# Fitting a minibinder to the helices of an ankyrin repeat protein

One leucine on a helix near the target's C-terminus meets three binder side chains at once: an isoleucine, a valine and a phenylalanine. The target is an ankyrin repeat domain-containing protein from Burkholderiaceae, or possibly one domain of it, and the design is a 94-residue minibinder. Every structure and binding outcome here is a prediction, with no measurement behind it.

Target sequence: MTQTNASTAKPKRKRYYPNLYQAIDHRDISEVHRLLKKPEVLAAINEHTGVGPNHTPLLCAASSLWFEACKAIIEAGGDPMETNRDGLNAVAIARTVKWGVFKPEREACREQLAGYVSEWEAAKIRKELAPLLQAASEPVVQRARRRL

Starting binder: GAEEQIIRVFRRVLKELERRAKALKEGEELIARRNNGGAKAVEQIIKEILENYPLSESARKILRRFKKRAKQAAEIIAKAGKGDFTAARAVKNQ

Computed backbone of the complex, before any changes:
């Protein structure tokens, strides 16, 4: 007797994937989130495969036109400036990859990722400036003398 | 000091931004596909700093120049991102 199966459509069984690449290939967002909690995955988040197009997990998600995964990977430390063997970063891949089947959510990813990476770059600049701006705003404790 | 380091950050960022704008102006197809999406943000961040932080007048003068440069570069990058390389080529005589 088959149990737990609903109606006429067979429910997908929960799968546990060994790495981000397989979770991305199967577009399983819950597995992407689960894997991103693992310290060994985070430590390797920007490692390139060394084969094929030489992607990182972020570049694979971008080539799949999957914004939700791209965002999750970037928030976990994936670097949107990493490039594949052809010198394309995630935004460039998302803007150029071709799919034979039109899907609106995939097409939306091309500009969603560009917008998100723009915000990421701005946040990085602001983070670098924050301690400097705070130091420049405080009452001067001691000014360094300038060399003539 | 802190003001000199702020200026160094923006000098580094602007050098890169202007290098991207120059490459796009020269029709670099690969660069046009990449989103160097911090371009508009640099001008806005400088504007916010000038409005909200008590910097010396010498630092403000430098940052005003950097703000103008950031705006020019962002316009080139935005037009190239839309595939309009004609406007990018018009900026060569400075």
């Amino acid at each position: 007797m088959t149990q737990t199966n609903a109606s006429t459509a067979k429910p997908k069984r929960k799968r546990y994937y060994p790495n981000l690449y397989q979770a991305i290939d199967h577009r399983d967002i819950s597995e992407v989130h689960r894997l991103l909690k693992k310290p060994e995955v985070l430590a390797a988040i920007n490692e390139h495969t060394g084969v094929g197009p030489n992607h990182t997990p972020l570049l694979c998600a971008a080539s799949s036109l999957w914004f939700e995964a791209c965002k999750a990977i970037i928030e976990a430390g994936g670097d949107p400036m990493e490039t594949n063997r052809d010198g394309l970063n995630a935004v460039a891949i998302a803007r150029t990859v071709k799919w034979g089947v039109f899907k609106p959510e995939r097409e939306a990813c091309r500009e969603q990722l560009a917008g998100y990476v723009s915000e990421w770059e701005a946040a990085k600049i602001r983070k670098e400036l924050a301690p400097l701006l705070q130091a420049a705003s405080e009452p001067v404790v001691q000014r360094a003398r300038r060399r003539l | 000091g802190a003001e000199e380091q702020i200026i160094r950050v923006f000098r580094r960022v602007l050098k890169e931004l202007e290098r991207r704008a120059k490459a796009l102006k020269e029709g670099e197809e690969l660069i046009a596909r990449r989103n160097n999406g911090g371009a508009k943000a640099v001008e806005q961040i400088i504007k916010e700093i000038l409005e909200n932080y008590p910097l010396s007048e010498s630092a403000r003068k430098i940052l005003r120049r950097f703000k103008k440069r950031a705006k020019q570069a962002a316009e080139i990058i935005a037009k190239a991102g839309k595939g309009d390389f004609t406007a990018a080529r018009a900026v060569k005589n400075q």

That leucine is the target's Leu129, part of a greasy stripe with Ile125, Leu132 and Leu133. The binder's first two helices lie against it, with salt bridges to the target's Glu121, Arg126 and Glu128.

Each candidate is made from, and compared with, the best design so far, called the template. Substituted residues always belong to the binder, and the partners they touch belong to the target.

## 1. Ala2, Glu48 and Ile49

The first candidate changes Ala2 to Leu, Glu48 to Gln and Ile49 to Ala. Ala2 rests on Ala135 and Ala136, Glu48 pairs with Arg126, and Ile49 leans on Leu133.

Predicted affinity falls, and the starting design stays the template. In a shifted pose, Leu2 also reaches Arg143, Gln48 holds Arg126 by a hydrogen bond, and Ala49 hardly meets Leu133. Thinner hydrophobic cover on Leu133 is a plausible cost.

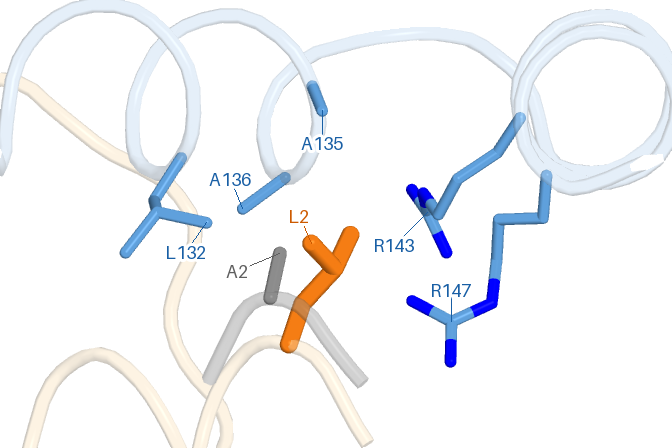
Ala2 to Leu near Ala135, Ala136 and Arg143, with the old binder laid onto the new pose (old side chain gray, new orange, target residues blue). The close-ups each come from a single predicted structure, whose polar contacts are dashed; the description keeps to bonds found in a majority of the models.

## 2. Gly37 and Gly38

Next come Gly37 to His and Gly38 to Tyr. Gly37 only grazes Ser118, while the backbone of Gly38 hydrogen-bonds to Glu121.

Predicted binding is essentially unchanged, so neither is kept. The pose shifts, His37 still just brushes Ser118, and Tyr38 settles against Glu121 and Ile125. That packing may merely offset the lost hydrogen bond and the binder's Ala41 leaving Ala122.

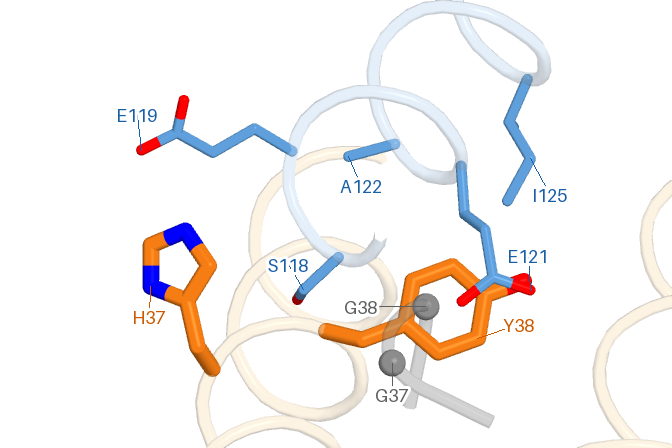
Gly37 to His and Gly38 to Tyr, with Ser118, Glu121 and Ile125.

## 3. Glu3 and Phe10

This candidate takes Glu3 to Trp and Phe10 to Gln. Glu3 skims Ala136, and Phe10 sits on Leu129.

The pair is computed to be strongly unfavorable and is discarded. No reliable pose emerges, leaving no contacts to inspect. A polar amide seems a poor replacement for a ring against leucine, though Trp3 could share the blame.

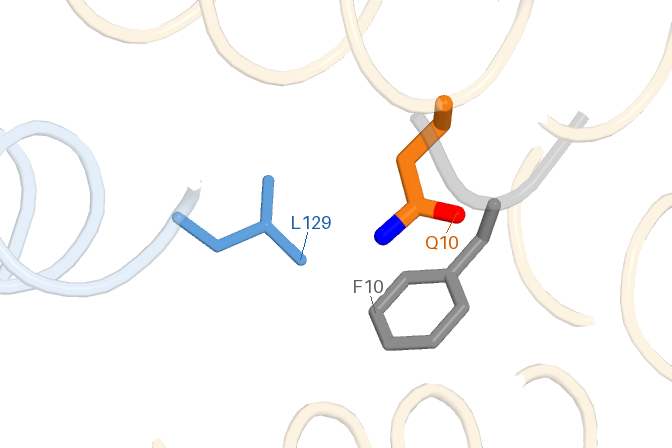
Phe10 to Gln beside the target's Leu129.

## 4. Ile6, Arg34 and Ala41

The substitutions are Ile6 to Ser, Arg34 to Val and Ala41 to Leu. Ile6 spans Leu129, Leu132 and Leu133, Arg34 hydrogen-bonds to the backbone of Gly87, and Ala41 touches Ala122.

Predicted affinity falls sharply, and the template stands. The binder cannot be placed with confidence. Serine probably offers too little hydrophobic surface for a leucine cluster, and valine cannot reproduce arginine's side-chain hydrogen bond.

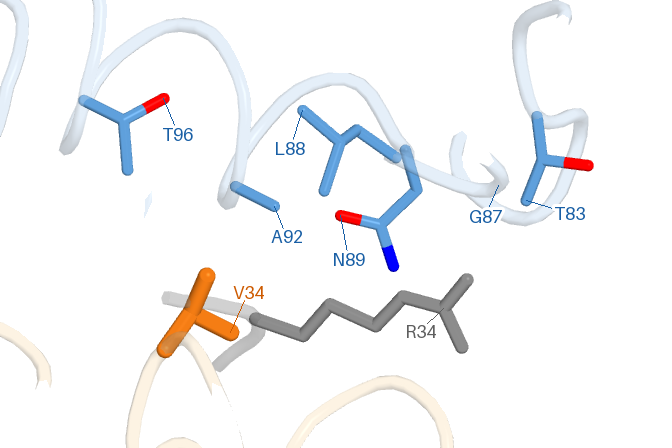
Arg34 to Val, with Gly87, Leu88 and Asn89.

## 5. Arg20, Leu30 and Glu48

Here the changes are Arg20 to Phe, Leu30 to Phe and Glu48 to Lys. Arg20 and Glu48 form salt bridges with Glu121 and Arg126 respectively, and Leu30 contacts Leu88.

Predicted binding is greatly reduced, and all three are dropped. Again the pose is uncertain. Removing both charge pairs while bringing a positive lysine toward Arg126 could account for it.

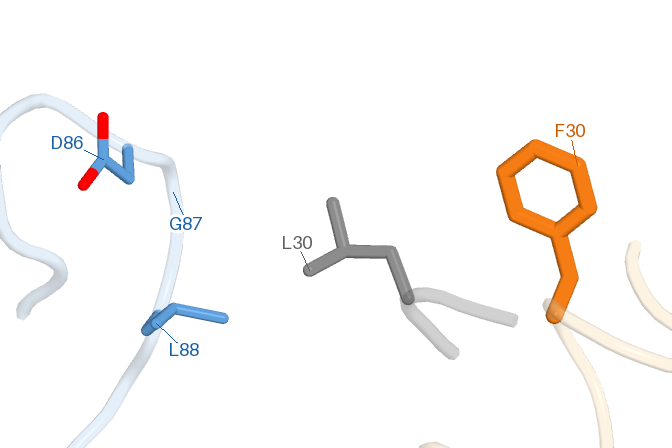
Leu30 to Phe near Asp86, Gly87 and Leu88, with the candidate laid onto the template's pose.

## 6. Gln5 and Arg34

Now Gln5 goes to Leu and Arg34 to Ile. Gln5 lies against Leu132, and Arg34 has its hydrogen bond to Gly87.

This combination is computed to be highly unfavorable, yields no dependable pose, and is set aside. Both valine and isoleucine at 34 have now accompanied large losses. These beta-branched, nonpolar residues may suit this helical position poorly, although neither is tested alone.

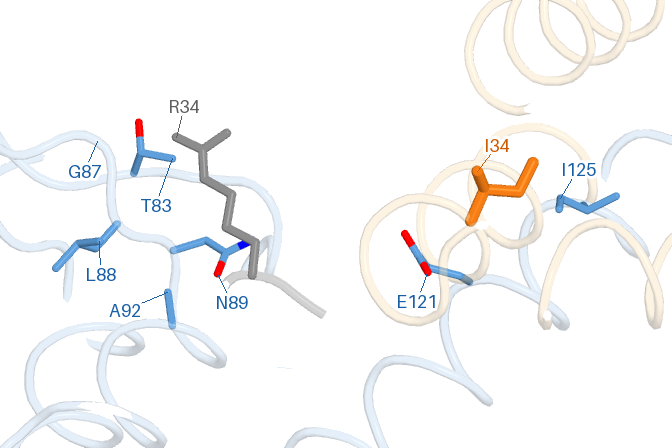
Arg34 to Ile near Gly87, Leu88 and Asn89, superposed on the template's pose.

## 7. Gly37, Ile45 and Ile49

This candidate combines Gly37 to Tyr, Ile45 to Trp and Ile49 to Lys. Gly37 is at the fringe of Ser118, Ile45 covers Ile125 and Arg126, and Ile49 meets Leu133.

Predicted affinity falls steeply, so nothing carries forward. Without a trustworthy pose, the cause is a guess: tryptophan may crowd the helices apart, and lysine puts charge where the target offers a leucine.

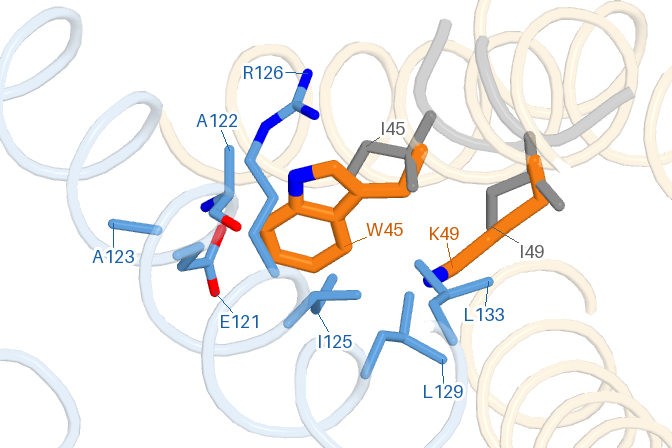
Ile45 to Trp and Ile49 to Lys by Ile125, Arg126 and Leu133, overlaid on the template's pose.

## 8. Glu4, Gln44 and Glu48

The changes are Glu4 to Tyr, Gln44 to Asn and Glu48 to Met. Only Glu48 has a steady partner, Arg126.

Predicted binding is about the same, and the template remains. None of the new side chains holds on to the target, and the binder's Gly38, Ala41 and Pro54 also lose contacts. The Arg126 salt bridge therefore looks dispensable, which suggests it is not the whole story in candidates 1 and 5.

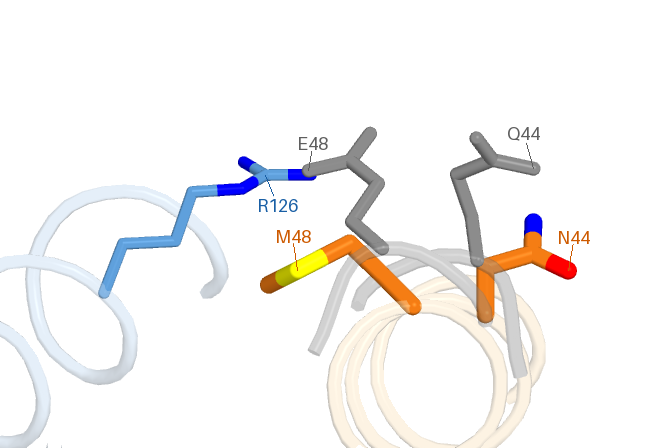
Glu48 to Met and Gln44 to Asn, with Arg126.

## 9. Gln5, Val13 and Gly38

Next are Gln5 to Lys, Val13 to Ile and Gly38 to Leu. Gln5 touches Leu132, Val13 scarcely reaches Ile125, and Gly38 makes its backbone hydrogen bond to Glu121.

Predicted affinity rises, and this candidate becomes the template. Lys5 keeps the Leu132 contact, Ile13 now nestles against Ile125, and Leu38 lies along Glu121. Filling these gaps may outweigh the contacts that the binder's Ala41 and Ile45 give up, but no single substitution can claim the gain.

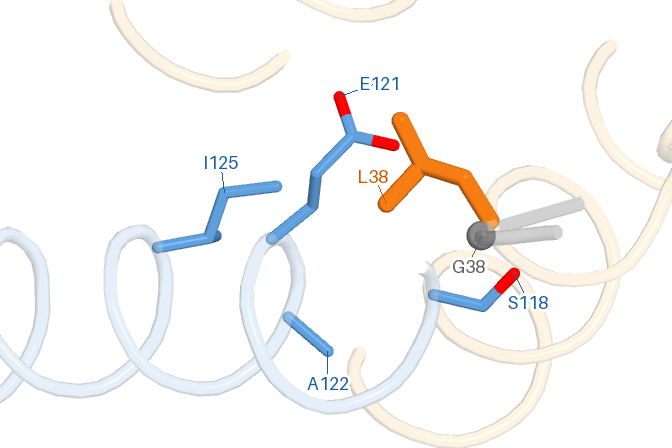
Gly38 to Leu among Ser118, Glu121, Ala122 and Ile125.

## 10. Arg12, Ile13 and Arg33

This candidate changes Arg12 to Glu, Ile13 to Asn and Arg33 to Lys. Arg12 pairs with Glu128, Ile13 rests on Ile125, and Arg33 hydrogen-bonds to the backbone of Gly87.

Predicted binding is reduced, and the set is dropped. Glu12 finds no steady partner, Asn13 stays on Ile125, and Lys33 meets Ala92, Thr96 and, through a backbone hydrogen bond, Arg95. The lost salt bridge and a polar amide against isoleucine are the likeliest costs.

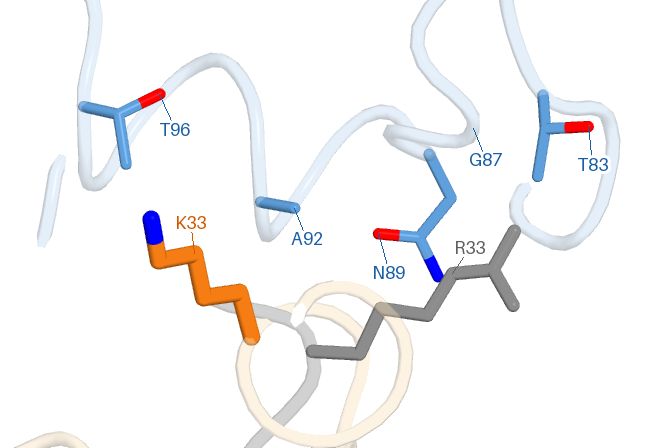
Arg33 to Lys, with Gly87, Ala92 and Thr96.

## 11. Lys5, Ile13 and Tyr53

Three aromatics go in: Lys5 to Tyr, Ile13 to Trp and Tyr53 to Phe. The old residues contact Leu132, Ile125 and Leu133, respectively.

The trio is computed to be very unfavorable and is not kept. Tyr5 stays on Leu132, while Trp13 spreads over Lys124, Ile125 and Glu128, hydrogen-bonding to the last. But the pose shifts, Phe53 and the binder's Ile6 leave Leu133, and its Ala2 loses both partners. Gains around Ile125 apparently cannot repay uncovering the stripe's far end.

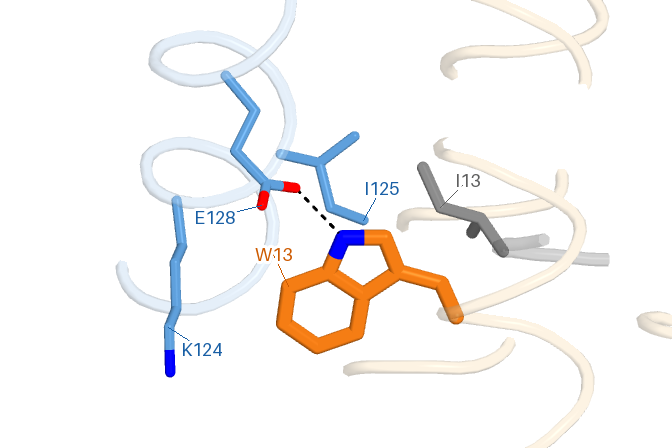
Ile13 to Trp against Lys124, Ile125 and Glu128.

## 12. Glu18 and Gly37

The substitutions are Glu18 to Ile and Gly37 to Lys. Glu18 has no lasting target contact, and Gly37 only brushes Ser118.

Predicted binding is improved, giving a new template. Lys37 lies across Ser118 and Glu119 and forms a salt bridge with the glutamate, while Ile18 stays off the interface. The pose shifts, bringing the binder's Gly27 and Glu28 to Arg95 and its Leu30 to Val91. The charge pair is an appealing explanation, though Ile18 could act indirectly.

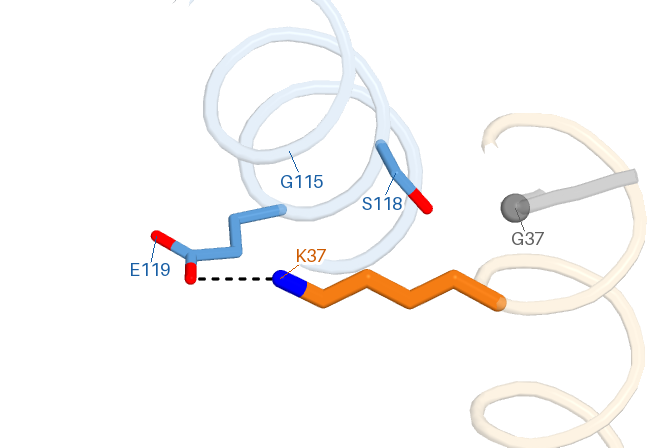
Gly37 to Lys, with Gly115, Ser118 and Glu119.

## 13. Glu28 and Ile31

Now Glu28 goes to Lys and Ile31 to Met. Both lie against Arg95, and Ile31 also touches Ala92.

Predicted affinity falls a long way, and the template holds. Lys28 sets a positive charge beside Arg95, and Met31 makes only glancing contact with Val91 and Arg95. The binder's Gly27 loses its hydrogen bond, and its Leu30 leaves Val91 and Arg110. Repulsion and looser packing probably unsettle this patch together.

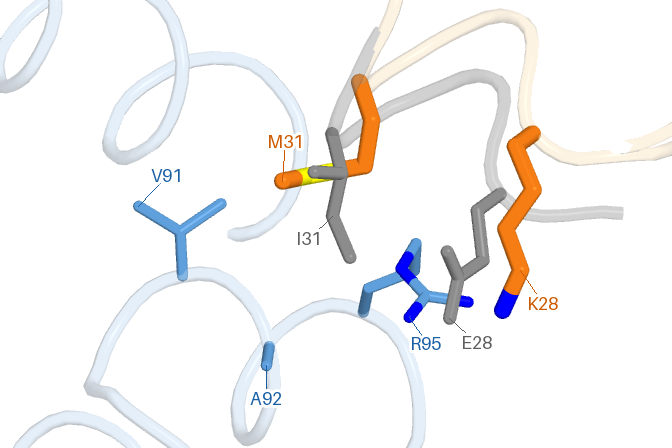
Glu28 to Lys and Ile31 to Met near Val91, Ala92 and Arg95.

## 14. Arg34, Pro54 and Ile77

This candidate takes Arg34 to Gln, Pro54 to Asn and Ile77 to Phe. Arg34 now contacts Val91, Ala114 and Val117, plus Ser118, to which its backbone hydrogen-bonds. Pro54 grazes Ser137, and Ile77 has no steady target partner.

The set is computed to be favorable and becomes the template. Gln34 keeps Val91, Ala114 and the hydrogen bond, Asn54 adds a backbone hydrogen bond to Arg143, and Phe77 stays off the target. That new bond may help, but several other contacts disappear, so the gain is not fully explained.

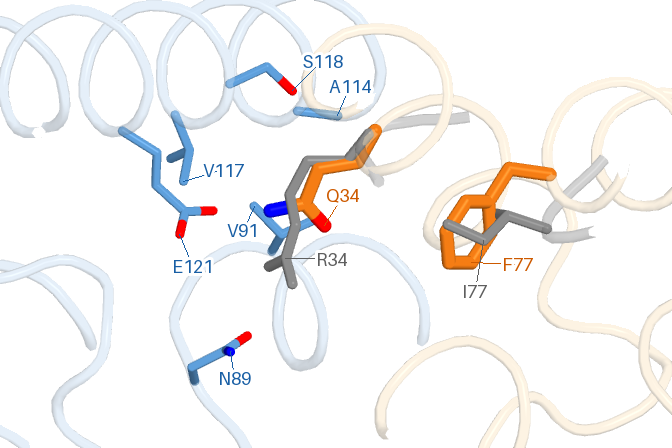
Arg34 to Gln and Ile77 to Phe, with the target's Val91, Ala114 and Ser118.

## 15. Ile6 and Leu38

Here the changes are Ile6 to Val and Leu38 to His. Ile6 bridges Leu129, Leu132 and Leu133, and Leu38 lies on Glu121.

Predicted binding is effectively unchanged, and the template stays. Val6 gives up Leu129 but keeps the other two leucines, while His38 still meets Glu121. A slightly smaller aliphatic residue seems acceptable at 6, and position 38 appears tolerant.

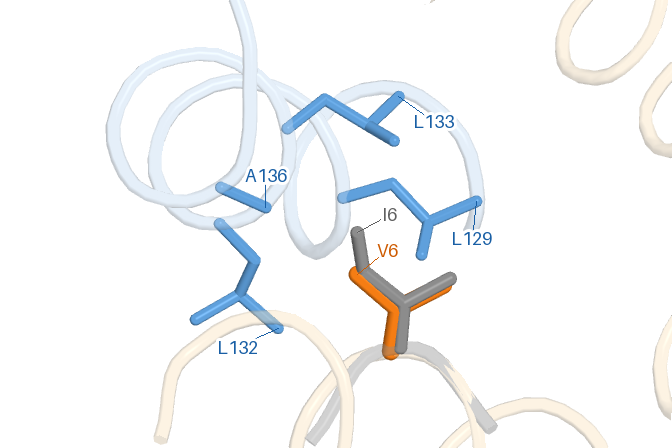
Ile6 to Val beside Leu129, Leu132 and Leu133.

## 16. Ile6, Val9 and Leu30

The substitutions are Ile6 to Tyr, Val9 to His and Leu30 to Met. Ile6 holds its leucines, Val9 touches Glu128 and Leu129, and Leu30 sits among Val91, Arg95, Arg110, Glu111 and Ala114.

Predicted binding is heavily reduced, and all three are discarded. Tyr6 trades Leu129 for Ala136, His9 adds Leu132 and a hydrogen bond to Glu128, and Met30 loses Val91. The binder's Arg12 loses its salt bridge, and its Glu28 and Ile31 slip from Arg95 and Val91. Bulky rings on the stripe may disturb the fit at both patches.

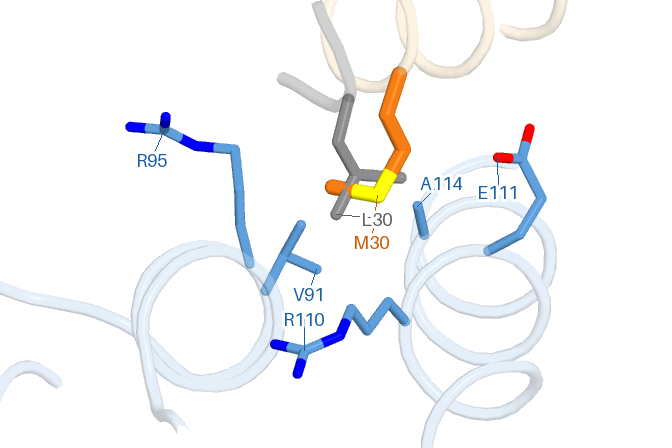
Leu30 to Met, with Val91, Arg95, Arg110, Glu111 and Ala114.

## What this target wants

The best design is candidate 14, which also carries the substitutions of candidates 9 and 12. Its predicted binding is greatly improved over the start, and its interface is modelled with confidence.

Final binder: GAEEKIIRVFRRILKELIRRAKALKEGEELIARQNNKLAKAVEQIIKEILENYNLSESARKILRRFKKRAKQAAEIFAKAGKGDFTAARAVKNQ

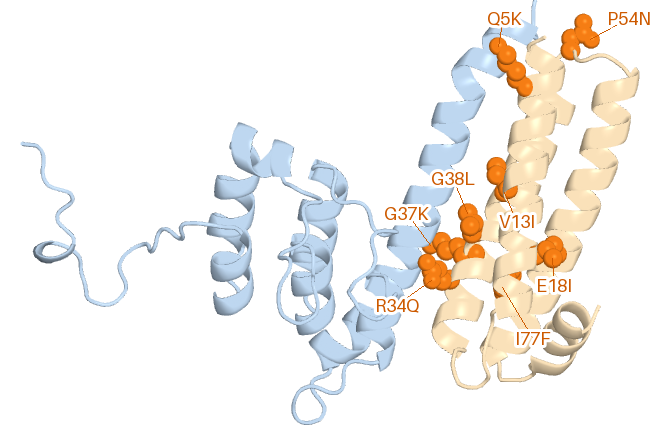
The whole final complex, target pale blue and binder pale orange, with side chains that differ from the start as orange spheres.

Since substitutions come in groups, preferences at single positions are inferences. The predictions favor close-fitting hydrophobic cover for the target's stripe from Ile125 to Leu133: the binder's Ile6 (or Val), Val9, Phe10, Ile13, Ile45 and Ile49, with Tyr53 at the end. At the second patch, around the target's Val91 and Arg95, they favor the binder's Leu30 and Ile31, with Gln34 nearby.

Along the edges, they favor matched charges: the binder's Arg12, Arg20, Arg33 and Lys37 facing the target's Glu128, Glu121, Glu111 and Glu119, and its Glu28 beside Arg95. Binder positions 38 and 48 look more forgiving.

They disfavor polar or much smaller replacements on the stripe, big aromatics at binder positions 6, 13 and 45, beta-branched residues at 34, and positive charge next to the target's Arg95.